Client: The target is a DUF736 domain-containing protein from Hyphomicrobiales.

Target sequence: MAVIGEFTTSGNTILGTVRTLTVGFKARLNPIDRTSRDAPDFRVMSGTAEVGAAWKSTSSDGEPYISVKLDDPSFPAPITAALWPSETDGDYALVWSRQKRDG

Starting binder sequence: GLREAIRAFNKALREFEQYVADFFRRNASKPLSAEEIADDIGWGAAMFMRRVRKILREWREQQ

Computed backbone of the complex, before any changes:
Amino acid sequence: MAVIGEFTTSGNTILGTVRTLTVGFKARLNPIDRTSRDAPDFRVMSGTAEVGAAWKSTSSDGEPYISVKLDDPSFPAPITAALWPSETDGDYALVWSRQKRDG
Amino acid sequence: GLREAIRAFNKALREFEQYVADFFRRNASKPLSAEEIADDIGWGAAMFMRRVRKILREWREQQ
């Protein structure tokens, strides 16, 4: 697991940076009105590019987080991560973990 | 001290109240299922409780 970004809340938007060895960009999570229960709570933007989606979620221990999926044609693979609230109210750490391969 | 803890609690409570108000405002013209309410309000409640636990921890550490 690795911290690949730091984010903060500005009004209804969560914004920050994503940085790995090969990928680096500024990102904004813009709230969207869901049309179904499966729809994301946020659209993830970098400038005018839509680079992902995010969902409010709660862990089995009752801790709130935001599930994040990032994908763009320039990425070698999709990035799956979670925004966990940090010690400062309104701030989050974006934590990446390796998805288990099927098979 | 205690006064700072109460002030922090009231701030967290106001933020949760705003979260709930914003949820209903965004969905004012839509029918709301129990599941939709539980998912969104529940997440806001979890954020509020996280802040409450932090406030109580910090207050205890200052004793």

Consultant: All structures and effects here are computed by comparing modelled interfaces, and none is measured.

Client: The first candidate mutates the binder's aspartate 39 to glutamate. Asp39, in helix 2, forms a salt bridge with the target's Arg37. What happens?

Consultant: The predicted effect is positive, and this becomes the parent, the design that new mutations build on. Glu39 keeps the bridge, and its extra reach may make the pairing easier.

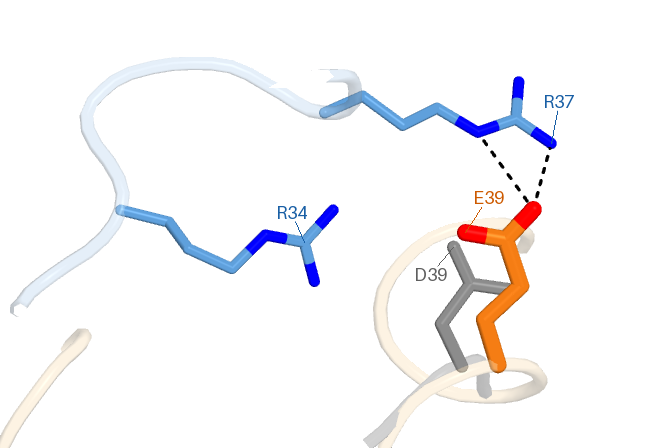
Aspartate 39 to glutamate near the target's Arg34 and Arg37, with the old side chain gray, the new one orange and target residues blue. Only one of the repeated predictions is pictured each time, with dashes for its possible hydrogen bonds; the text follows the consensus of the predictions, so the two can differ.

Client: Next come arginine 26 to leucine, lysine 30 to aspartate and arginine 50 to tyrosine. Arg26, in helix 1, lies near the target's similarly charged Lys56. Lys30, in the loop, hydrogen bonds to the backbone of target Arg34. Arg50, in helix 2, rests on target Pro85 and bonds to the backbone there and at Ser86.

Consultant: By the model, this candidate is far less likely to bind. It has no reliable placement on the target, and the blame cannot be divided among the mutations.

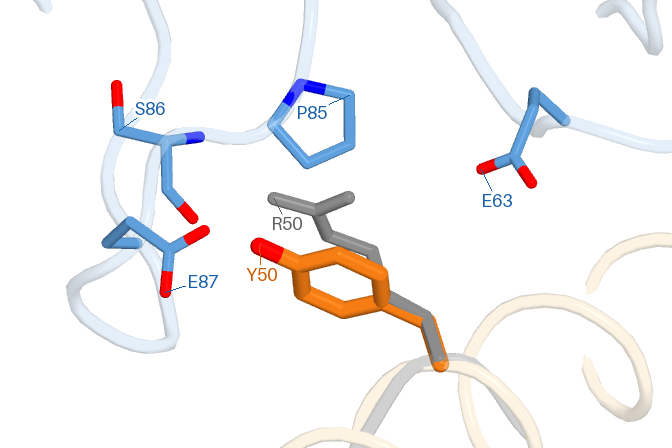
Arginine 50 to tyrosine, overlaid on the parent's pose, near target Glu63, Pro85, Ser86 and Glu87.

Client: What about alanine 46 to tyrosine? Ala46, in helix 2, sits against the target's Pro64.

Consultant: The predicted effect is strongly negative, with no dependable binding arrangement. A large ring probably cannot fit where a methyl group lets the helix approach closely.

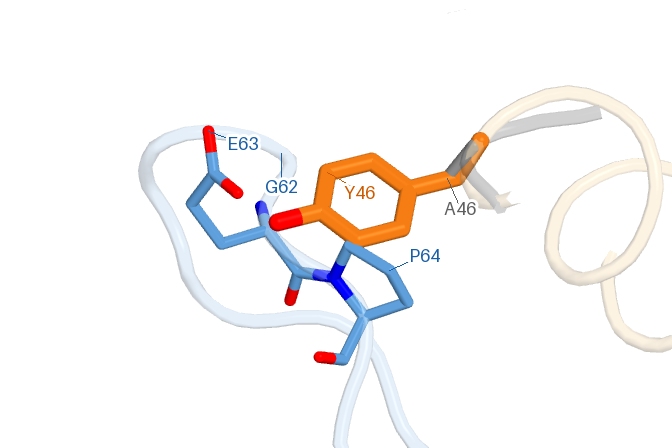
Alanine 46 to tyrosine, overlaid on the parent's pose, near target Gly62, Glu63 and Pro64.

Client: And arginine 50 to alanine by itself, at the contact with target Pro85 and Ser86?

Consultant: Binding becomes much less likely in the model, which cannot place the binder with confidence. Alanine can neither reach those backbone atoms nor donate side-chain hydrogen bonds, so Arg50 looks like an anchor.

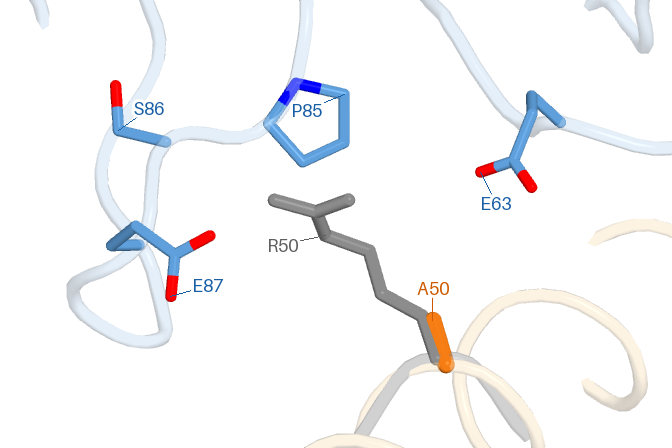
Arginine 50 to alanine, overlaid on the parent's pose, near target Glu63, Pro85, Ser86 and Glu87.

Client: How about aspartate 40 to leucine? Asp40, in helix 2, bridges to the target's Arg34 but also lies near its negatively charged Asp41.

Consultant: The predicted effect is negative. Leu40 only grazes target Arg34. The binder's Tyr19 also loses its hydrogen bond to target Lys56, and its Glu35 comes off target Arg37. Losing a polar partner in this charged patch seems to cost more than removing the repulsion gains.

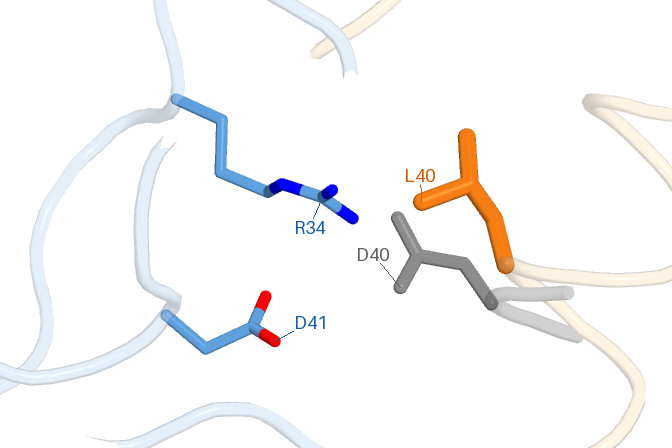
Aspartate 40 to leucine near target Arg34 and Asp41.

Client: Suppose we mutate alanine 46 to methionine, again facing the target's Pro64.

Consultant: That is less likely to bind, by the model. Met46 touches both Pro64 and Thr58 on the target, while the binder's Glu35 leaves target Arg37. The site probably prefers a small residue, with flexible methionine fitting less awkwardly than tyrosine.

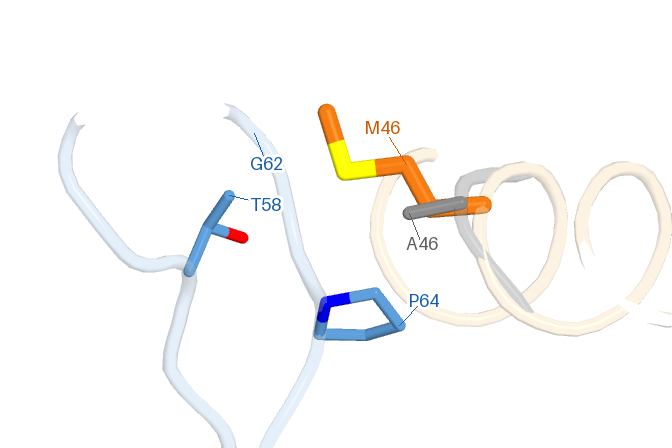
Alanine 46 to methionine near target Thr58, Gly62 and Pro64.

Client: What does glutamate 35 to serine do? Glu35, in helix 2, leans on the target's Arg37.

Consultant: The predicted effect is neutral, so the parent keeps Glu35. Ser35 hydrogen bonds to that arginine, apparently an even trade.

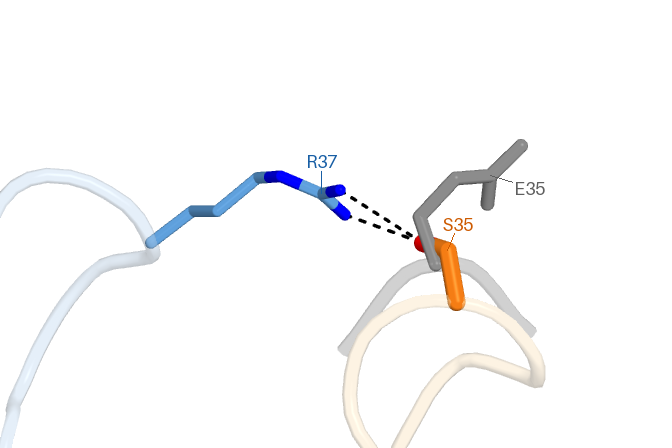
Glutamate 35 to serine near target Arg37.

Client: Now arginine 50 to valine, where the arginine meets target Pro85 and the nearby backbone.

Consultant: The model finds this far less likely to bind and gives it no trustworthy position. A short hydrophobic group evidently cannot replace arginine's reach and hydrogen bonds, consistent with the alanine result.

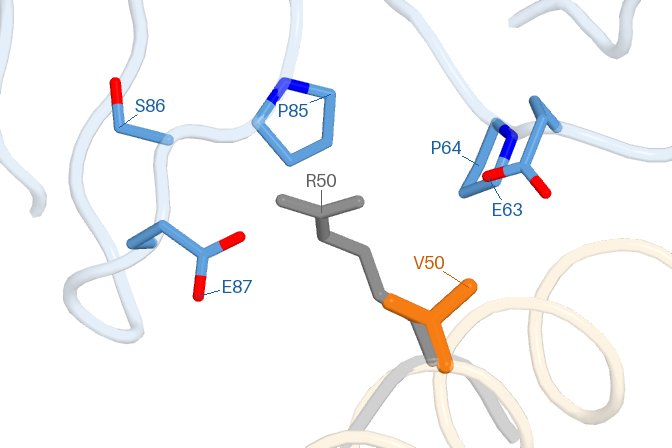
Arginine 50 to valine, overlaid on the parent's pose, near target Glu63, Pro64 and Pro85 through Glu87.

Client: Then lysine 30 to valine, at the loop residue that bonds to the backbone of target Arg34?

Consultant: This is more likely to bind, by the model, and becomes the parent. Val30 lies along the target's Arg34, Thr35, Ser36 and Arg37. The binder's Tyr19 now packs against target Lys56, and its Arg26 gains contact with target Pro31 and a backbone-to-backbone hydrogen bond with target Arg34. Binder Glu35 and Asp40 let go of target Arg37 and Arg34, respectively. A compact, uncharged residue probably settles better than lysine against this arginine-bearing loop.

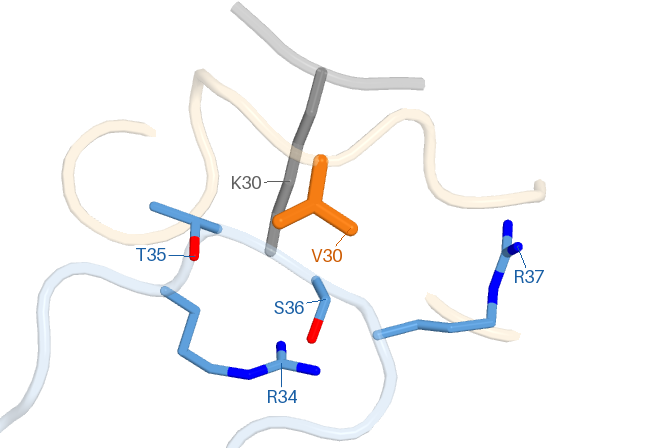
Lysine 30 to valine, with the old binder overlaid on the new pose, beside target Arg34 through Arg37.

Client: What of glutamate 36 to valine? Glu36, in helix 2, makes a salt bridge with the target's Arg37.

Consultant: Here the predicted effect is sharply negative. Val36 merely brushes target Arg34 and Arg37. The binder's Pro31 loses its backbone hydrogen bond to target Arg37, and its Asp40 switches from target Lys56 back to Arg34. The glutamate's charge may hold Arg37 in place for other contacts.

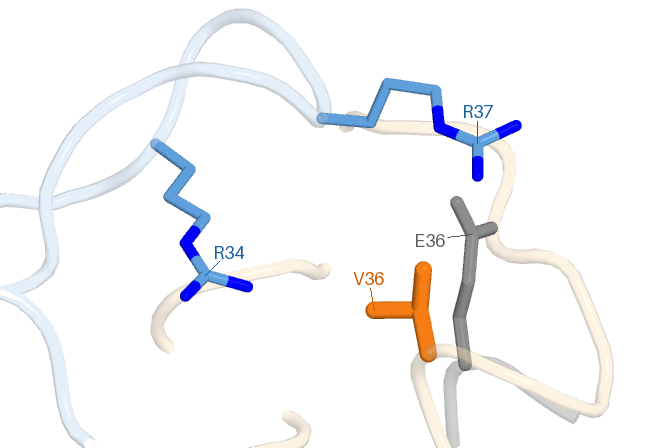
Glutamate 36 to valine near target Arg34 and Arg37.

Client: And proline 31 to asparagine? This binder loop residue hydrogen bonds to target Arg37 through its backbone.

Consultant: Modelled binding is much less likely, and no convincing complex emerges. Asparagine has the same backbone carbonyl, so what is missing may be the rigidity with which proline presents it.

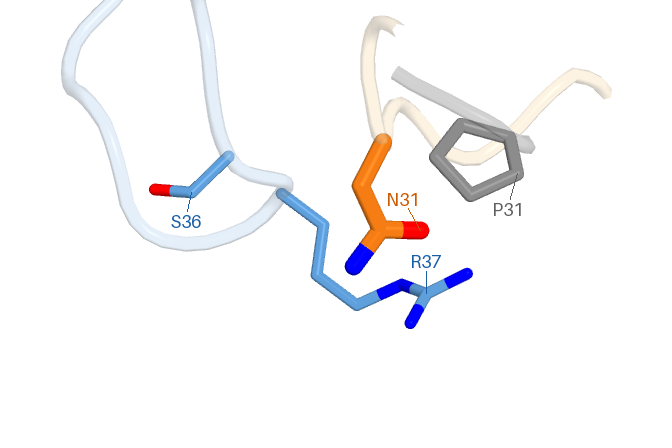
Proline 31 to asparagine, overlaid on the parent's pose, near target Ser36 and Arg37.

Client: Another candidate combines glutamate 39 to asparagine, aspartate 40 to asparagine and glycine 42 to serine, all in helix 2. In this parent, Glu39 and Gly42 have no consistent target contact, while Asp40 bridges to target Lys56 and lies near target Asp41.

Consultant: The predicted effect is positive, and all three pass into the new parent. Asn40 hydrogen bonds to target Lys56, while Asn39 and Ser42 make no lasting contact. Keeping a polar bond without the repulsion from target Asp41 could help, as could replacing a flexible glycine within a helix, but no single mutation can be credited.

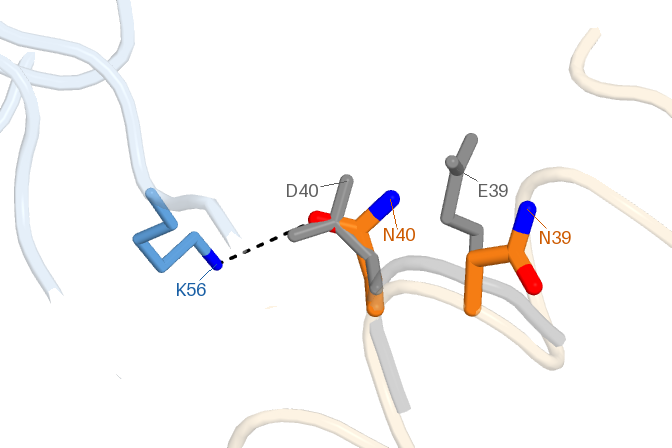
Aspartate 40 to asparagine and glutamate 39 to asparagine, with target Lys56.

Client: Consider arginine 26 to phenylalanine, asparagine 40 to aspartate and tryptophan 43 to leucine. Arg26 contacts the target's Pro31, Asp33 and Arg34, and Asn40 bonds to its Lys56. Trp43, in helix 2, packs against target Lys56, Ser57, Pro64 and Ile66 and hydrogen bonds to the backbone of target Ser57 and Tyr65.

Consultant: The predicted effect is heavily negative, and the binder's placement becomes uncertain. Earlier parents tolerate Asp40, so suspicion falls on the other two. Phenylalanine cannot form a salt bridge, and leucine lacks tryptophan's broad ring, but their shares are unknown.

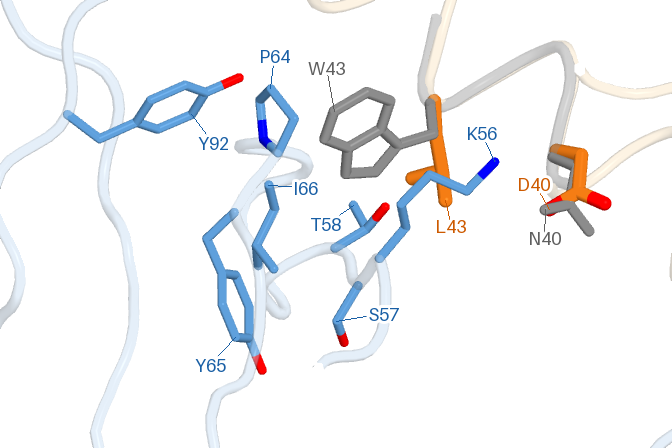
Tryptophan 43 to leucine and asparagine 40 to aspartate, overlaid on the parent's pose, near target Lys56, Ser57, Pro64 and Ile66.

Client: How does serine 29 to histidine fare? Ser29, in the loop, hydrogen bonds to the backbone of target Arg34.

Consultant: It is about as likely to bind as the parent, by the model, and Ser29 stays. His29 gives up the bond and just skims target Thr35, suggesting that this bond is dispensable.

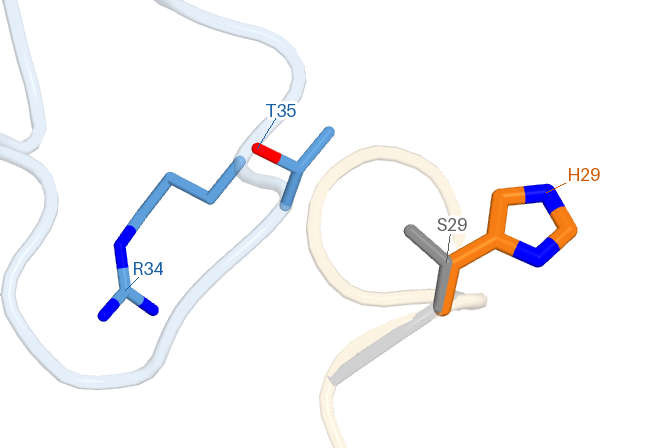
Serine 29 to histidine near target Arg34 and Thr35.

Client: What if serine 29 to histidine comes with valine 30 to lysine and tryptophan 43 to tyrosine? Ser29 bonds to target Arg34, Val30 lines that same loop, and Trp43 packs and hydrogen bonds on the strands around target Lys56 and Pro64.

Consultant: The model makes this much less likely to bind. His29 has no stable contact, and Lys30 touches only target Arg34. Tyr43 rests on target Lys56, Ser57, Pro64 and Tyr65, but without the backbone bonds or the Ile66 contact. Binder Tyr19 loses its bond to target Lys56, and binder Arg26 leaves target Pro31 and Asp33. His29 alone is neutral and valine has already outdone lysine at 30, so Lys30 probably contributes. Tyr43 may too, though it is not isolated.

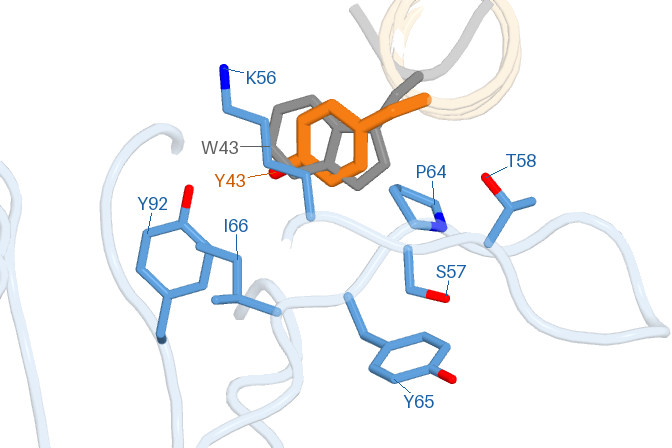
Tryptophan 43 to tyrosine near target Lys56, Ser57, Pro64, Tyr65 and Ile66.

Client: And arginine 26 to lysine? Arg26 lies against target Pro31, bridges to target Asp33 and shares a backbone hydrogen bond with target Arg34.

Consultant: A large negative effect is predicted. Lys26 keeps only the backbone bond. The binder's Tyr19, Asn27 and Met47 also lose interactions with the target's Lys56, Arg34 and Tyr92, respectively. Charge alone seems insufficient, perhaps because arginine's flat tip can pack and pair at once.

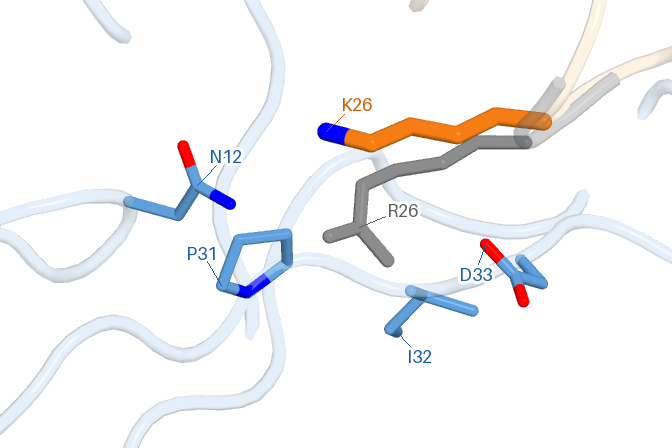
Arginine 26 to lysine near target Asn12, Pro31, Ile32 and Asp33.

Client: What about leucine 32 to glutamate? Leu32, in the loop, has only glancing contact with target Arg34 and Arg37.

Consultant: The predicted effect is strongly negative. Glu32 only brushes target Arg34 and forms no salt bridge. These contacts do not explain the drop, though leucine might support the binder's own loop.

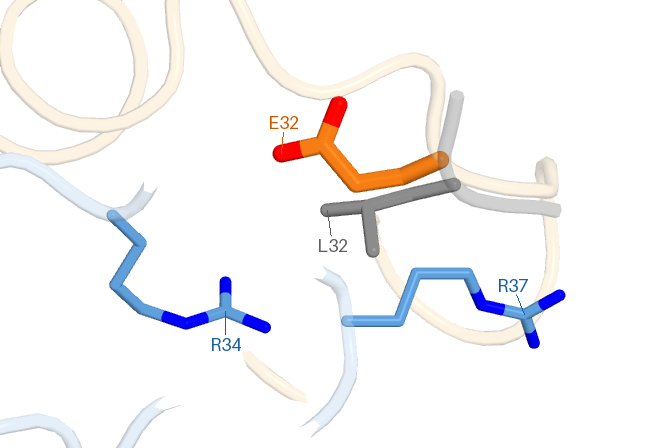
Leucine 32 to glutamate near target Arg34 and Arg37.

Client: Which design comes out best overall?

Consultant: The one with Val30, Asn39, Asn40 and Ser42. It has a confidently modelled interface and is predicted to be far more likely to bind than the starting design.

Final binder sequence: GLREAIRAFNKALREFEQYVADFFRRNASVPLSAEEIANNISWGAAMFMRRVRKILREWREQQ

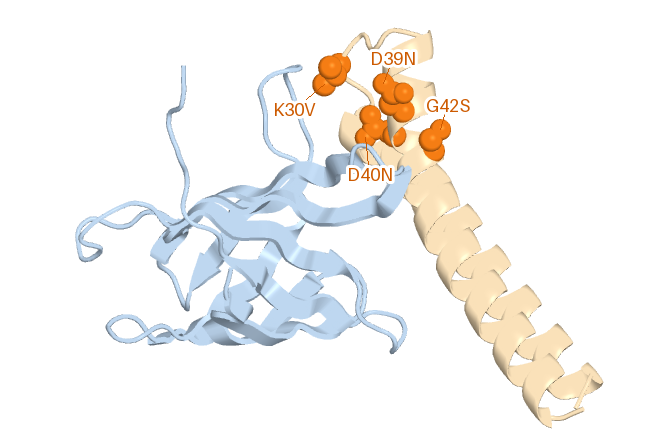
The final complex, with the target pale blue, the binder pale orange and side chains that differ from the start as orange spheres.

Client: So what does this target want from a binder?

Consultant: The predictions favor holding two regions. Around the target's loop from Asp33 to Arg37, they favor a binder with arginine at 26, compact valine at 30, rigid proline at 31 and acidic glutamate at 36, with Leu32 retained. Binder positions 29 and 35 appear more forgiving.

Along the target's strands and around its Pro85, they favor small alanine at binder position 46 and a long, hydrogen-bonding arginine at 50. Tryptophan at 43 and a polar residue such as asparagine at 40 also look preferable, though the evidence for Trp43 and Asn40 comes from combined mutations. The binder's Tyr19, Met47, Arg51, Lys54 and Arg57 add contacts but are never varied.

The predictions weigh against bulk at 46, short nonpolar residues at 50, hydrophobic replacements at 36 or 40, glutamate at 32, and lysine at 26 or 30.